Biochemist: The target is an HTH hxlR-type domain-containing protein from Candidatus Bathyarchaeota: MTVKKIFENQIFLILDFIYLNGPVRHRDIAQQTSSRGTLSLSLNSLLKEGLITRQVNTETKPIQTYYQITDKGKNLAEKLREIRKILGS

The starting nanobody, numbered sequentially, is: QVKLQESGGGLVQPGESLTLSCAVSVRNFSIPSMGWYRQAPGKQREMVASIKRIGTTIYLDSVKGRFTVSRDNTKNTVKLQMNSLKPEDTAIYYCNAKATYRFKTYSYWGQGTQVTVSS

Folding the sequences together gives this model.
Amino acid sequence: MTVKKIFENQIFLILDFIYLNGPVRHRDIAQQTSSRGTLSLSLNSLLKEGLITRQVNTETKPIQTYYQITDKGKNLAEKLREIRKILGS
Amino acid sequence: QVKLQESGGGLVQPGESLTLSCAVSVRNFSIPSMGWYRQAPGKQREMVASIKRIGTTIYLDSVKGRFTVSRDNTKNTVKLQMNSLKPEDTAIYYCNAKATYRFKTYSYWGQGTQVTVSS
């Protein structure tokens, strides 16, 4: 296992995706991964750590649920990008 | 798999308006950023306007107040409303989209559409 494979972890990939593309729906994230069976677990971990939030828009029909990056999550995603750059250079 | 289809270029007089449009055809991509670049003969390609999925815009200084970029996230279209056109705006205008597939983000370009403002 190379050091770079740590950054292929689905939790970190989802965090980076929400950082870049957010706010996003569950199905937007699901379209990115072949590991859909563990997607809810990964999202729950990110929510529990305060790295993302789930937002519910009750003003729309149908009601829409979105995931959005937090300040903590943004800081972590930016640091992870910096570390990945060091490893790839 | 990613197709960008531009329209709306042409020949106009100074002070007139044009609307450029670009439709982005994708499957299983997220499009965090869309925009317009231009290239005049003998010059480097330059960013004219950029718009993020959440509506944040960036403009080239020389077009601020005259050009407006907008996007429709349902249709994945981006438009550039160009008002008060000047001969200096003459260029080939290119649609650009940054699109994410399987957690990797790539830049895609249209074929370009000519905008000519007669002097």

Structural biologist: All structures and binding effects here are computed predictions, not measurements.

Biochemist: Take R102Y/F103L in CDR3. Both old residues hydrogen-bond through their backbones to target Gln32, and Phe103 lies against Leu13, Ile14, Phe17, Gln32 and Thr33. Is predicted binding weaker?

Structural biologist: Yes, far weaker, with no reliable pose. Leucine may cover that largely hydrophobic patch poorly, but either edit could be responsible.

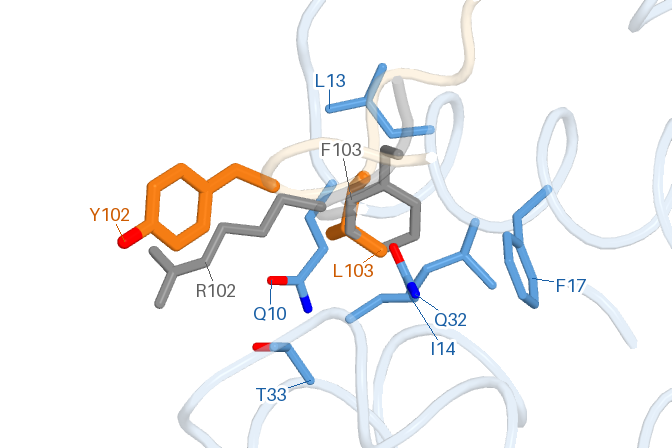
R102Y/F103L near target Leu13, Ile14, Phe17 and Gln32, with old side chains gray, new ones orange and target residues blue. Only one of the repeated predictions is pictured each time, with dashes for its possible hydrogen bonds; only those that persist from model to model count as bonds in the text.

Biochemist: In T100N/Y101L, Thr100 touches target Phe17 and makes a backbone hydrogen bond to Gln32, which Tyr101 only grazes. Which is predicted to bind tighter, mutant or incumbent?

Structural biologist: The incumbent, by far. The mutant finds no convincing placement. Asparagine may suit Phe17 less than threonine does, or losing Tyr101 may unsettle the loop.

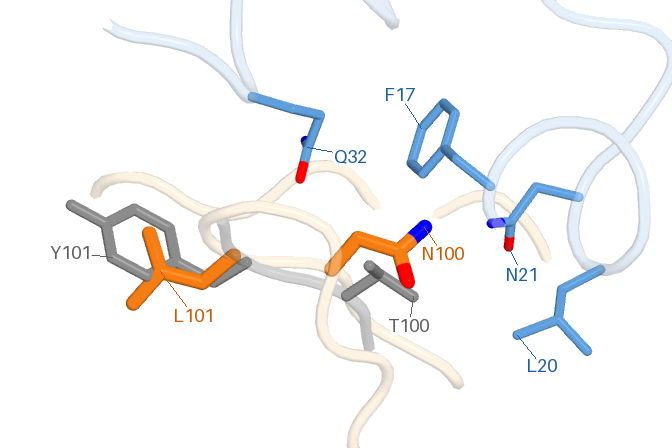
T100N/Y101L beside target Phe17 and Gln32.

Biochemist: R53F/T100I changes that threonine and CDR2's Arg53, which hydrogen-bonds to the backbone of target Asn21. Is this a worse binder in the predictions?

Structural biologist: Yes, much worse, and its position is uncertain. Both edits remove hydrogen-bonding side chains, which this partly polar surface may need.

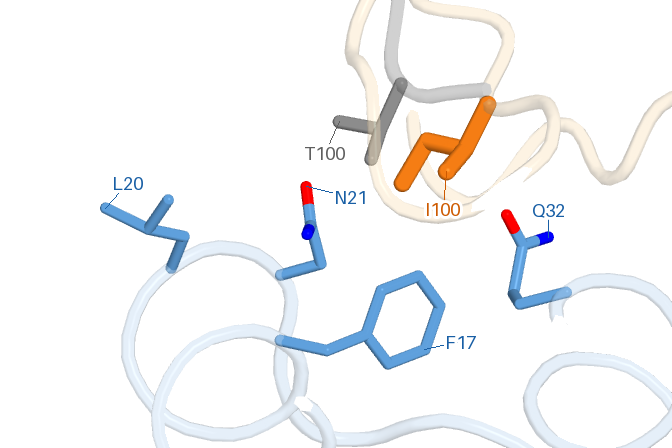
T100I beside target Phe17, Leu20, Asn21 and Gln32.

Biochemist: I54Y/F103W enlarges Phe103 on the hydrophobic patch and replaces CDR2's Ile54, which brushes target Gly22 and Pro23. Should we expect looser binding?

Structural biologist: No, tighter, so this becomes the incumbent. Tyr54 meets target Pro23, Arg25, Asp28 and Tyr66, hydrogen-bonding to Asp28, while Trp103 adds Ile29. The pose shifts: binder Lys52 and Thr100 gain hydrogen bonds, and Ser30 loses its hold on target Phe17 and Asn21. The larger rings probably cover more surface, though I can't divide the credit.

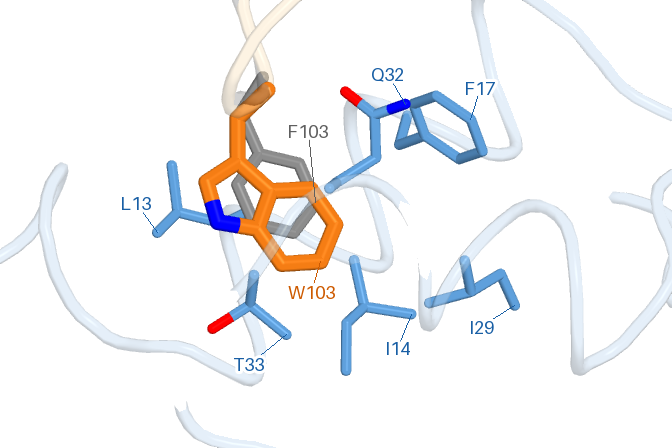
F103W among target Leu13, Ile14, Phe17 and Ile29.

Biochemist: T56A/W103S changes that tryptophan and CDR2's Thr56, which hardly reaches target Pro23. Which do the predictions prefer, mutant or incumbent?

Structural biologist: The incumbent, by a wide margin; the mutant has no dependable pose. Small, polar serine would leave the hydrophobic patch bare, making it the likelier cause.

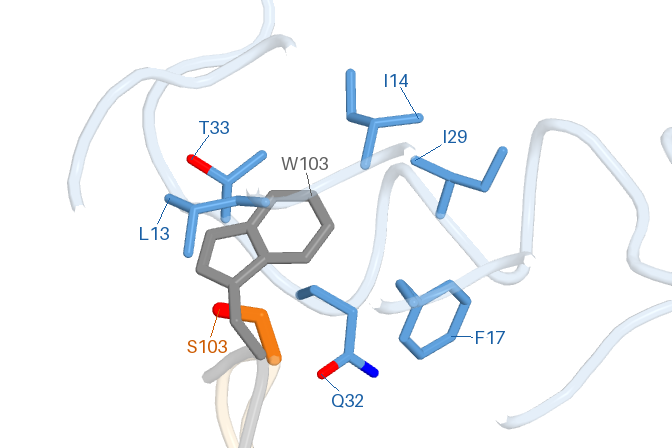
W103S, overlaid on the incumbent's pose, near target Leu13, Ile14 and Phe17.

Biochemist: P32G removes a CDR1 proline resting on target Asn21. Does the modelled binder get worse?

Structural biologist: No, better, and the edit is kept. Gly32 scarcely touches Asn21, and binder Lys52 and Thr100 lose hydrogen bonds, so contacts don't explain the gain. Perhaps proline constrains the loop unfavorably.

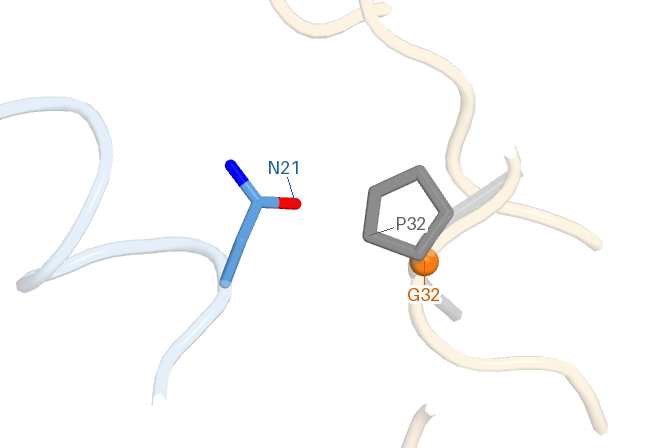
P32G beside target Asn21.

Biochemist: Y54I/W103F restores two original residues. Tyr54 now contacts target Pro23, Val24 and Tyr66 and hydrogen-bonds to Arg25 and Asp28; Trp103 covers the patch. Is the predicted grip weaker?

Structural biologist: Yes, much weaker, without a trustworthy pose. Isoleucine cannot make tyrosine's side-chain hydrogen bonds, though the smaller ring at 103 could also matter.

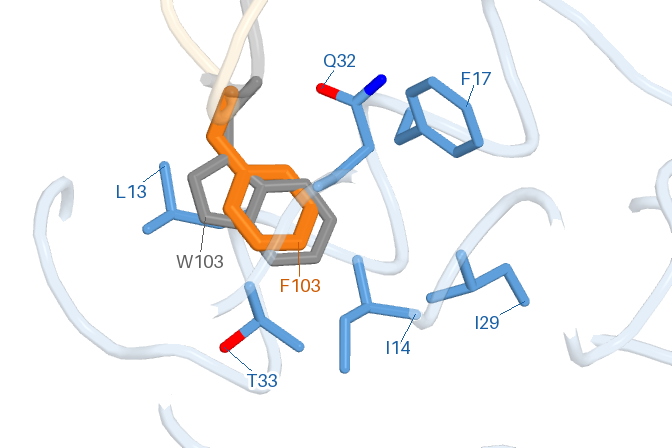
W103F near target Leu13, Ile14, Phe17 and Ile29.

Biochemist: T56I/W103F makes the same ring swap on the patch and changes Thr56, now without a steady contact. Which should bind tighter, mutant or incumbent?

Structural biologist: Neither; they look equivalent, so the incumbent stays. Phe103 keeps tryptophan's contacts, and Ile56 takes over target Pro23 from Tyr54. That points to losing Tyr54 as the previous mutant's problem, unless Ile56 is compensating here.

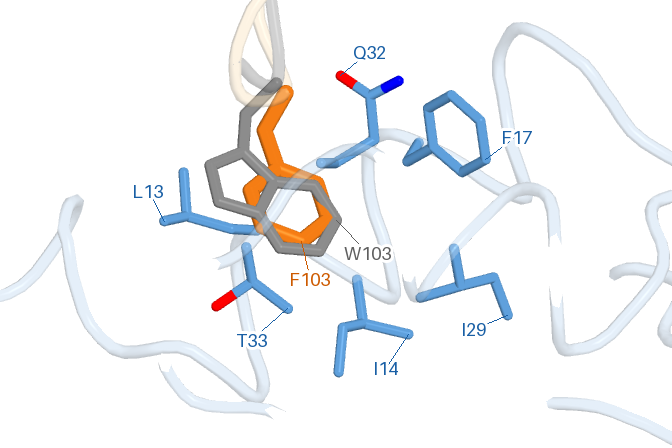
W103F against target Phe17, Ile29, Gln32 and Thr33.

Biochemist: W103M/T105R changes the patch residue and CDR3's Thr105, which touches target Leu20 and hydrogen-bonds to Asn21. Is it predicted to be a poorer binder?

Structural biologist: Yes, far poorer, with no settled pose. Flexible methionine lacks a ring's broad face, and long, charged arginine may fit badly beside Leu20. Either could account for it.

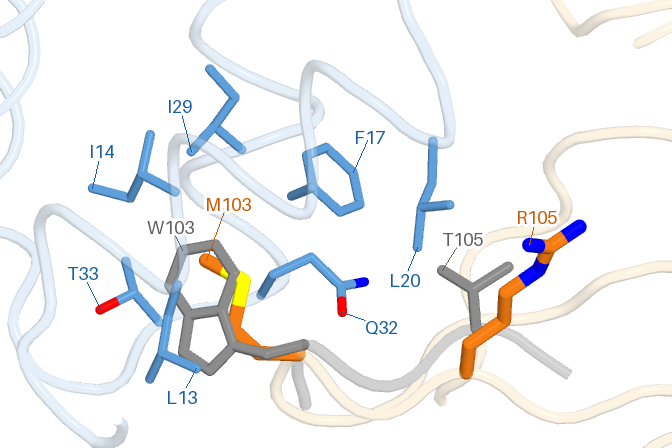
W103M/T105R near target Ile14, Phe17 and Leu20.

Biochemist: Y54E/W103Q replaces the tyrosine bonded to target Arg25 and Asp28 and the tryptophan on the patch. Does modelled binding weaken?

Structural biologist: Yes, greatly, and no clear pose emerges. Glutamate might be repelled by Asp28, while polar glutamine is probably a poor partner for Leu13, Ile14 and Phe17.

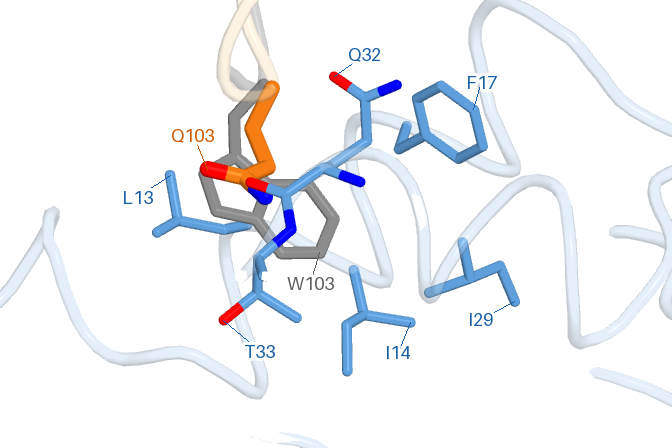
W103Q, overlaid on the incumbent's pose, near target Leu13, Ile14 and Phe17.

Biochemist: Y101F removes the hydroxyl from a residue just skimming target Gln32. Does mutant or incumbent come out tighter in the predictions?

Structural biologist: Neither, so we keep the incumbent. Phe101 skims Gln32 too, suggesting the hydroxyl contributes little.

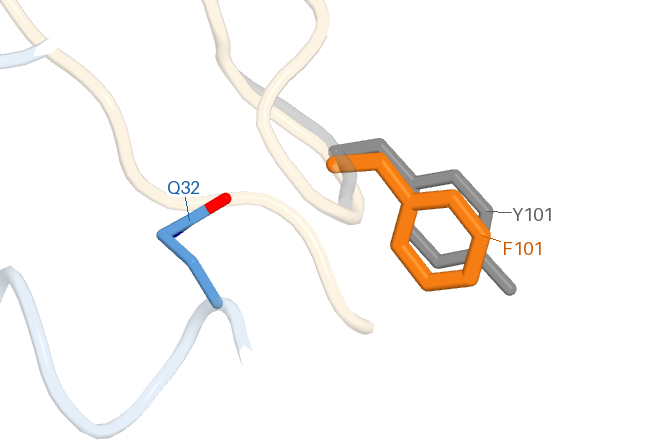
Y101F beside target Gln32.

Biochemist: In CDR1, S30Q/G32N replaces Ser30, lightly touching target Gln31 and Gln32, and Gly32, lightly touching Asn21. Is the expected binding worse?

Structural biologist: No, about the same, and the incumbent stands. Gln30 grazes target Asp28 and Gln31. Asn32 settles against Asn21, but binder Thr105 loses its hydrogen bond there. These and other small exchanges may cancel out.

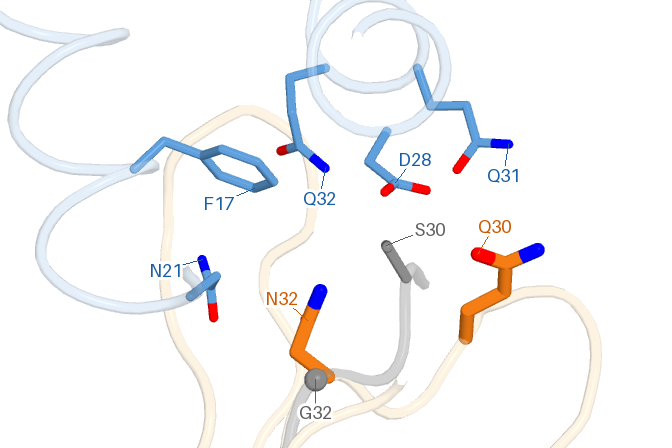
S30Q/G32N near target Asn21, Asp28 and Gln31.

Biochemist: W103L alone changes the residue covering target Leu13, Ile14, Phe17, Ile29, Gln32 and Thr33. Is the target predicted to be held less tightly?

Structural biologist: Yes, far less. Leu103 keeps the backbone bond to Gln32 but loses Ile29 and Thr33. Binder Lys104 gains a salt bridge to target Glu8, while Arg53 loses one to Asp28. Hydrophobicity alone seems insufficient here; the patch apparently needs a broad aromatic face.

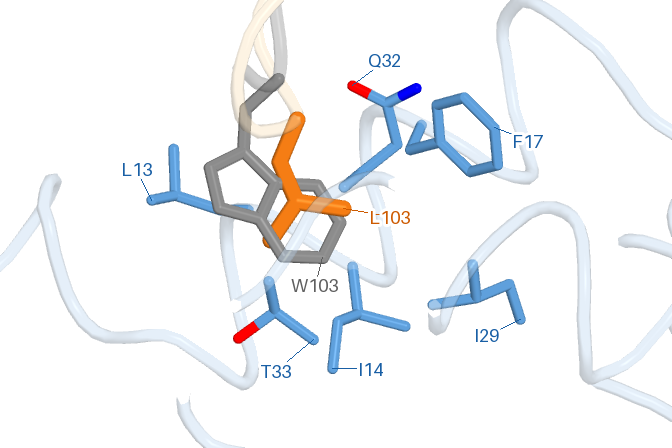
W103L among target Leu13, Ile14, Phe17, Ile29 and Thr33.

Biochemist: Y54F/T100V removes hydroxyls from Tyr54, bonded to target Arg25 and Asp28, and Thr100, lying against Phe17 and Gln32. Which has the better predicted affinity, mutant or incumbent?

Structural biologist: The incumbent, by a long way. Val100 retains threonine's contacts, but Phe54 loses the hydrogen bonds and target Tyr66, and binder Thr105 loses its bond to Asn21. I suspect tyrosine's hydroxyl, although every mutant replacing Thr100 also fares badly.

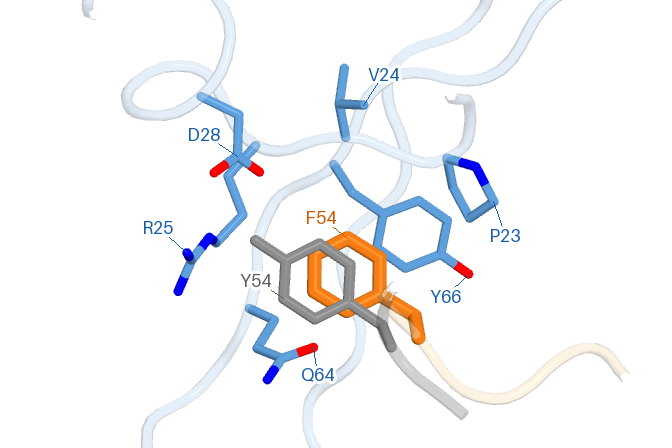
Y54F near target Arg25, Asp28 and Tyr66.

Biochemist: S107D adds a charge at a CDR3 position with no lasting target contact. Is this a worse binder, as modelled?

Structural biologist: No, it's about level, and isn't carried forward. Asp107 also stays clear of the target, probably leaving its charge in solvent.

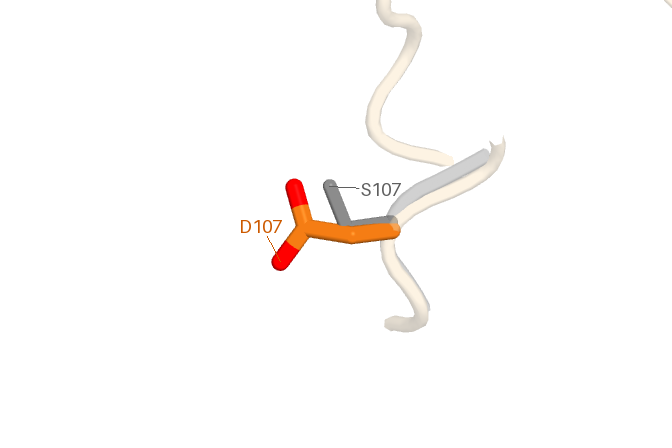
S107D, with no target residue close enough to draw.

Biochemist: G32F/K52R replaces Gly32, grazing target Asn21, and CDR2's Lys52, grazing Gly22 and Pro23. Will predicted binding loosen?

Structural biologist: No, it tightens, and both edits are kept. Arg52 rests on target Asn21 and hydrogen-bonds to the backbone of Tyr19, Leu20 and Gly22, although Trp103 loses Ile29. Arginine's branched tip is well suited to backbone carbonyls exposed at a helix end. Phe32 makes no steady contact, so Arg52 is the likelier contributor, but no mutant separates them.

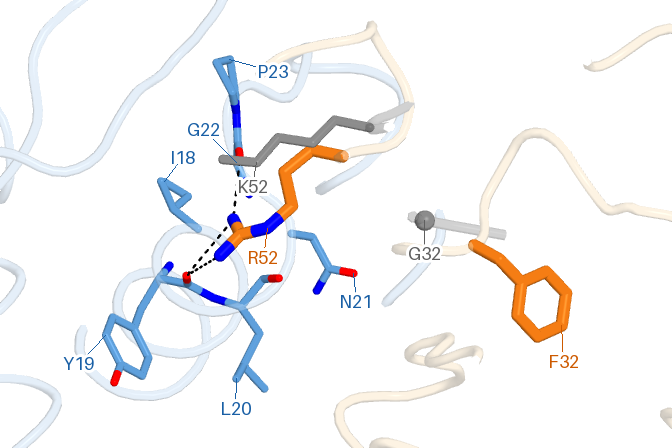
G32F/K52R near target Tyr19, Leu20, Asn21 and Gly22.

Biochemist: Which design is best overall?

Structural biologist: That one, carrying P32F/K52R/I54Y/F103W relative to the start. It is predicted to bind far better than the starting nanobody, with moderate confidence in the interface. Its sequence is: QVKLQESGGGLVQPGESLTLSCAVSVRNFSIFSMGWYRQAPGKQREMVASIRRYGTTIYLDSVKGRFTVSRDNTKNTVKLQMNSLKPEDTAIYYCNAKATYRWKTYSYWGQGTQVTVSS

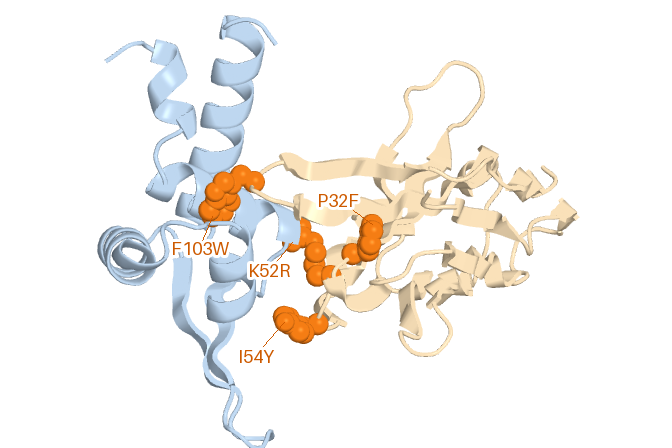
The final complex, with target pale blue, binder pale orange and side chains differing from the start as orange spheres.

Biochemist: What does this target want from a binder?

Structural biologist: The predictions favor an aromatic anchor in CDR3 and hydrogen bonding from CDR2. Binder position 103 suits tryptophan, or apparently phenylalanine, over target Leu13, Ile14 and Phe17, with the surrounding backbone bonded to Gln32. In CDR2 they favor Tyr54 bonded to target Asp28, Arg53 forming a salt bridge there, and Arg52 reaching the backbone at the helix end. Binder Thr100 and Thr105, against target Phe17 and Leu20, look worth keeping, as does Arg102, though none is changed alone.

Binder positions 30, 56 and 107 seem tolerant, as does 32 once proline is gone, and 101 accepts phenylalanine. The predictions argue against non-aromatic residues at 103 and, on evidence from paired edits, against giving up tyrosine's ring or hydroxyl at 54.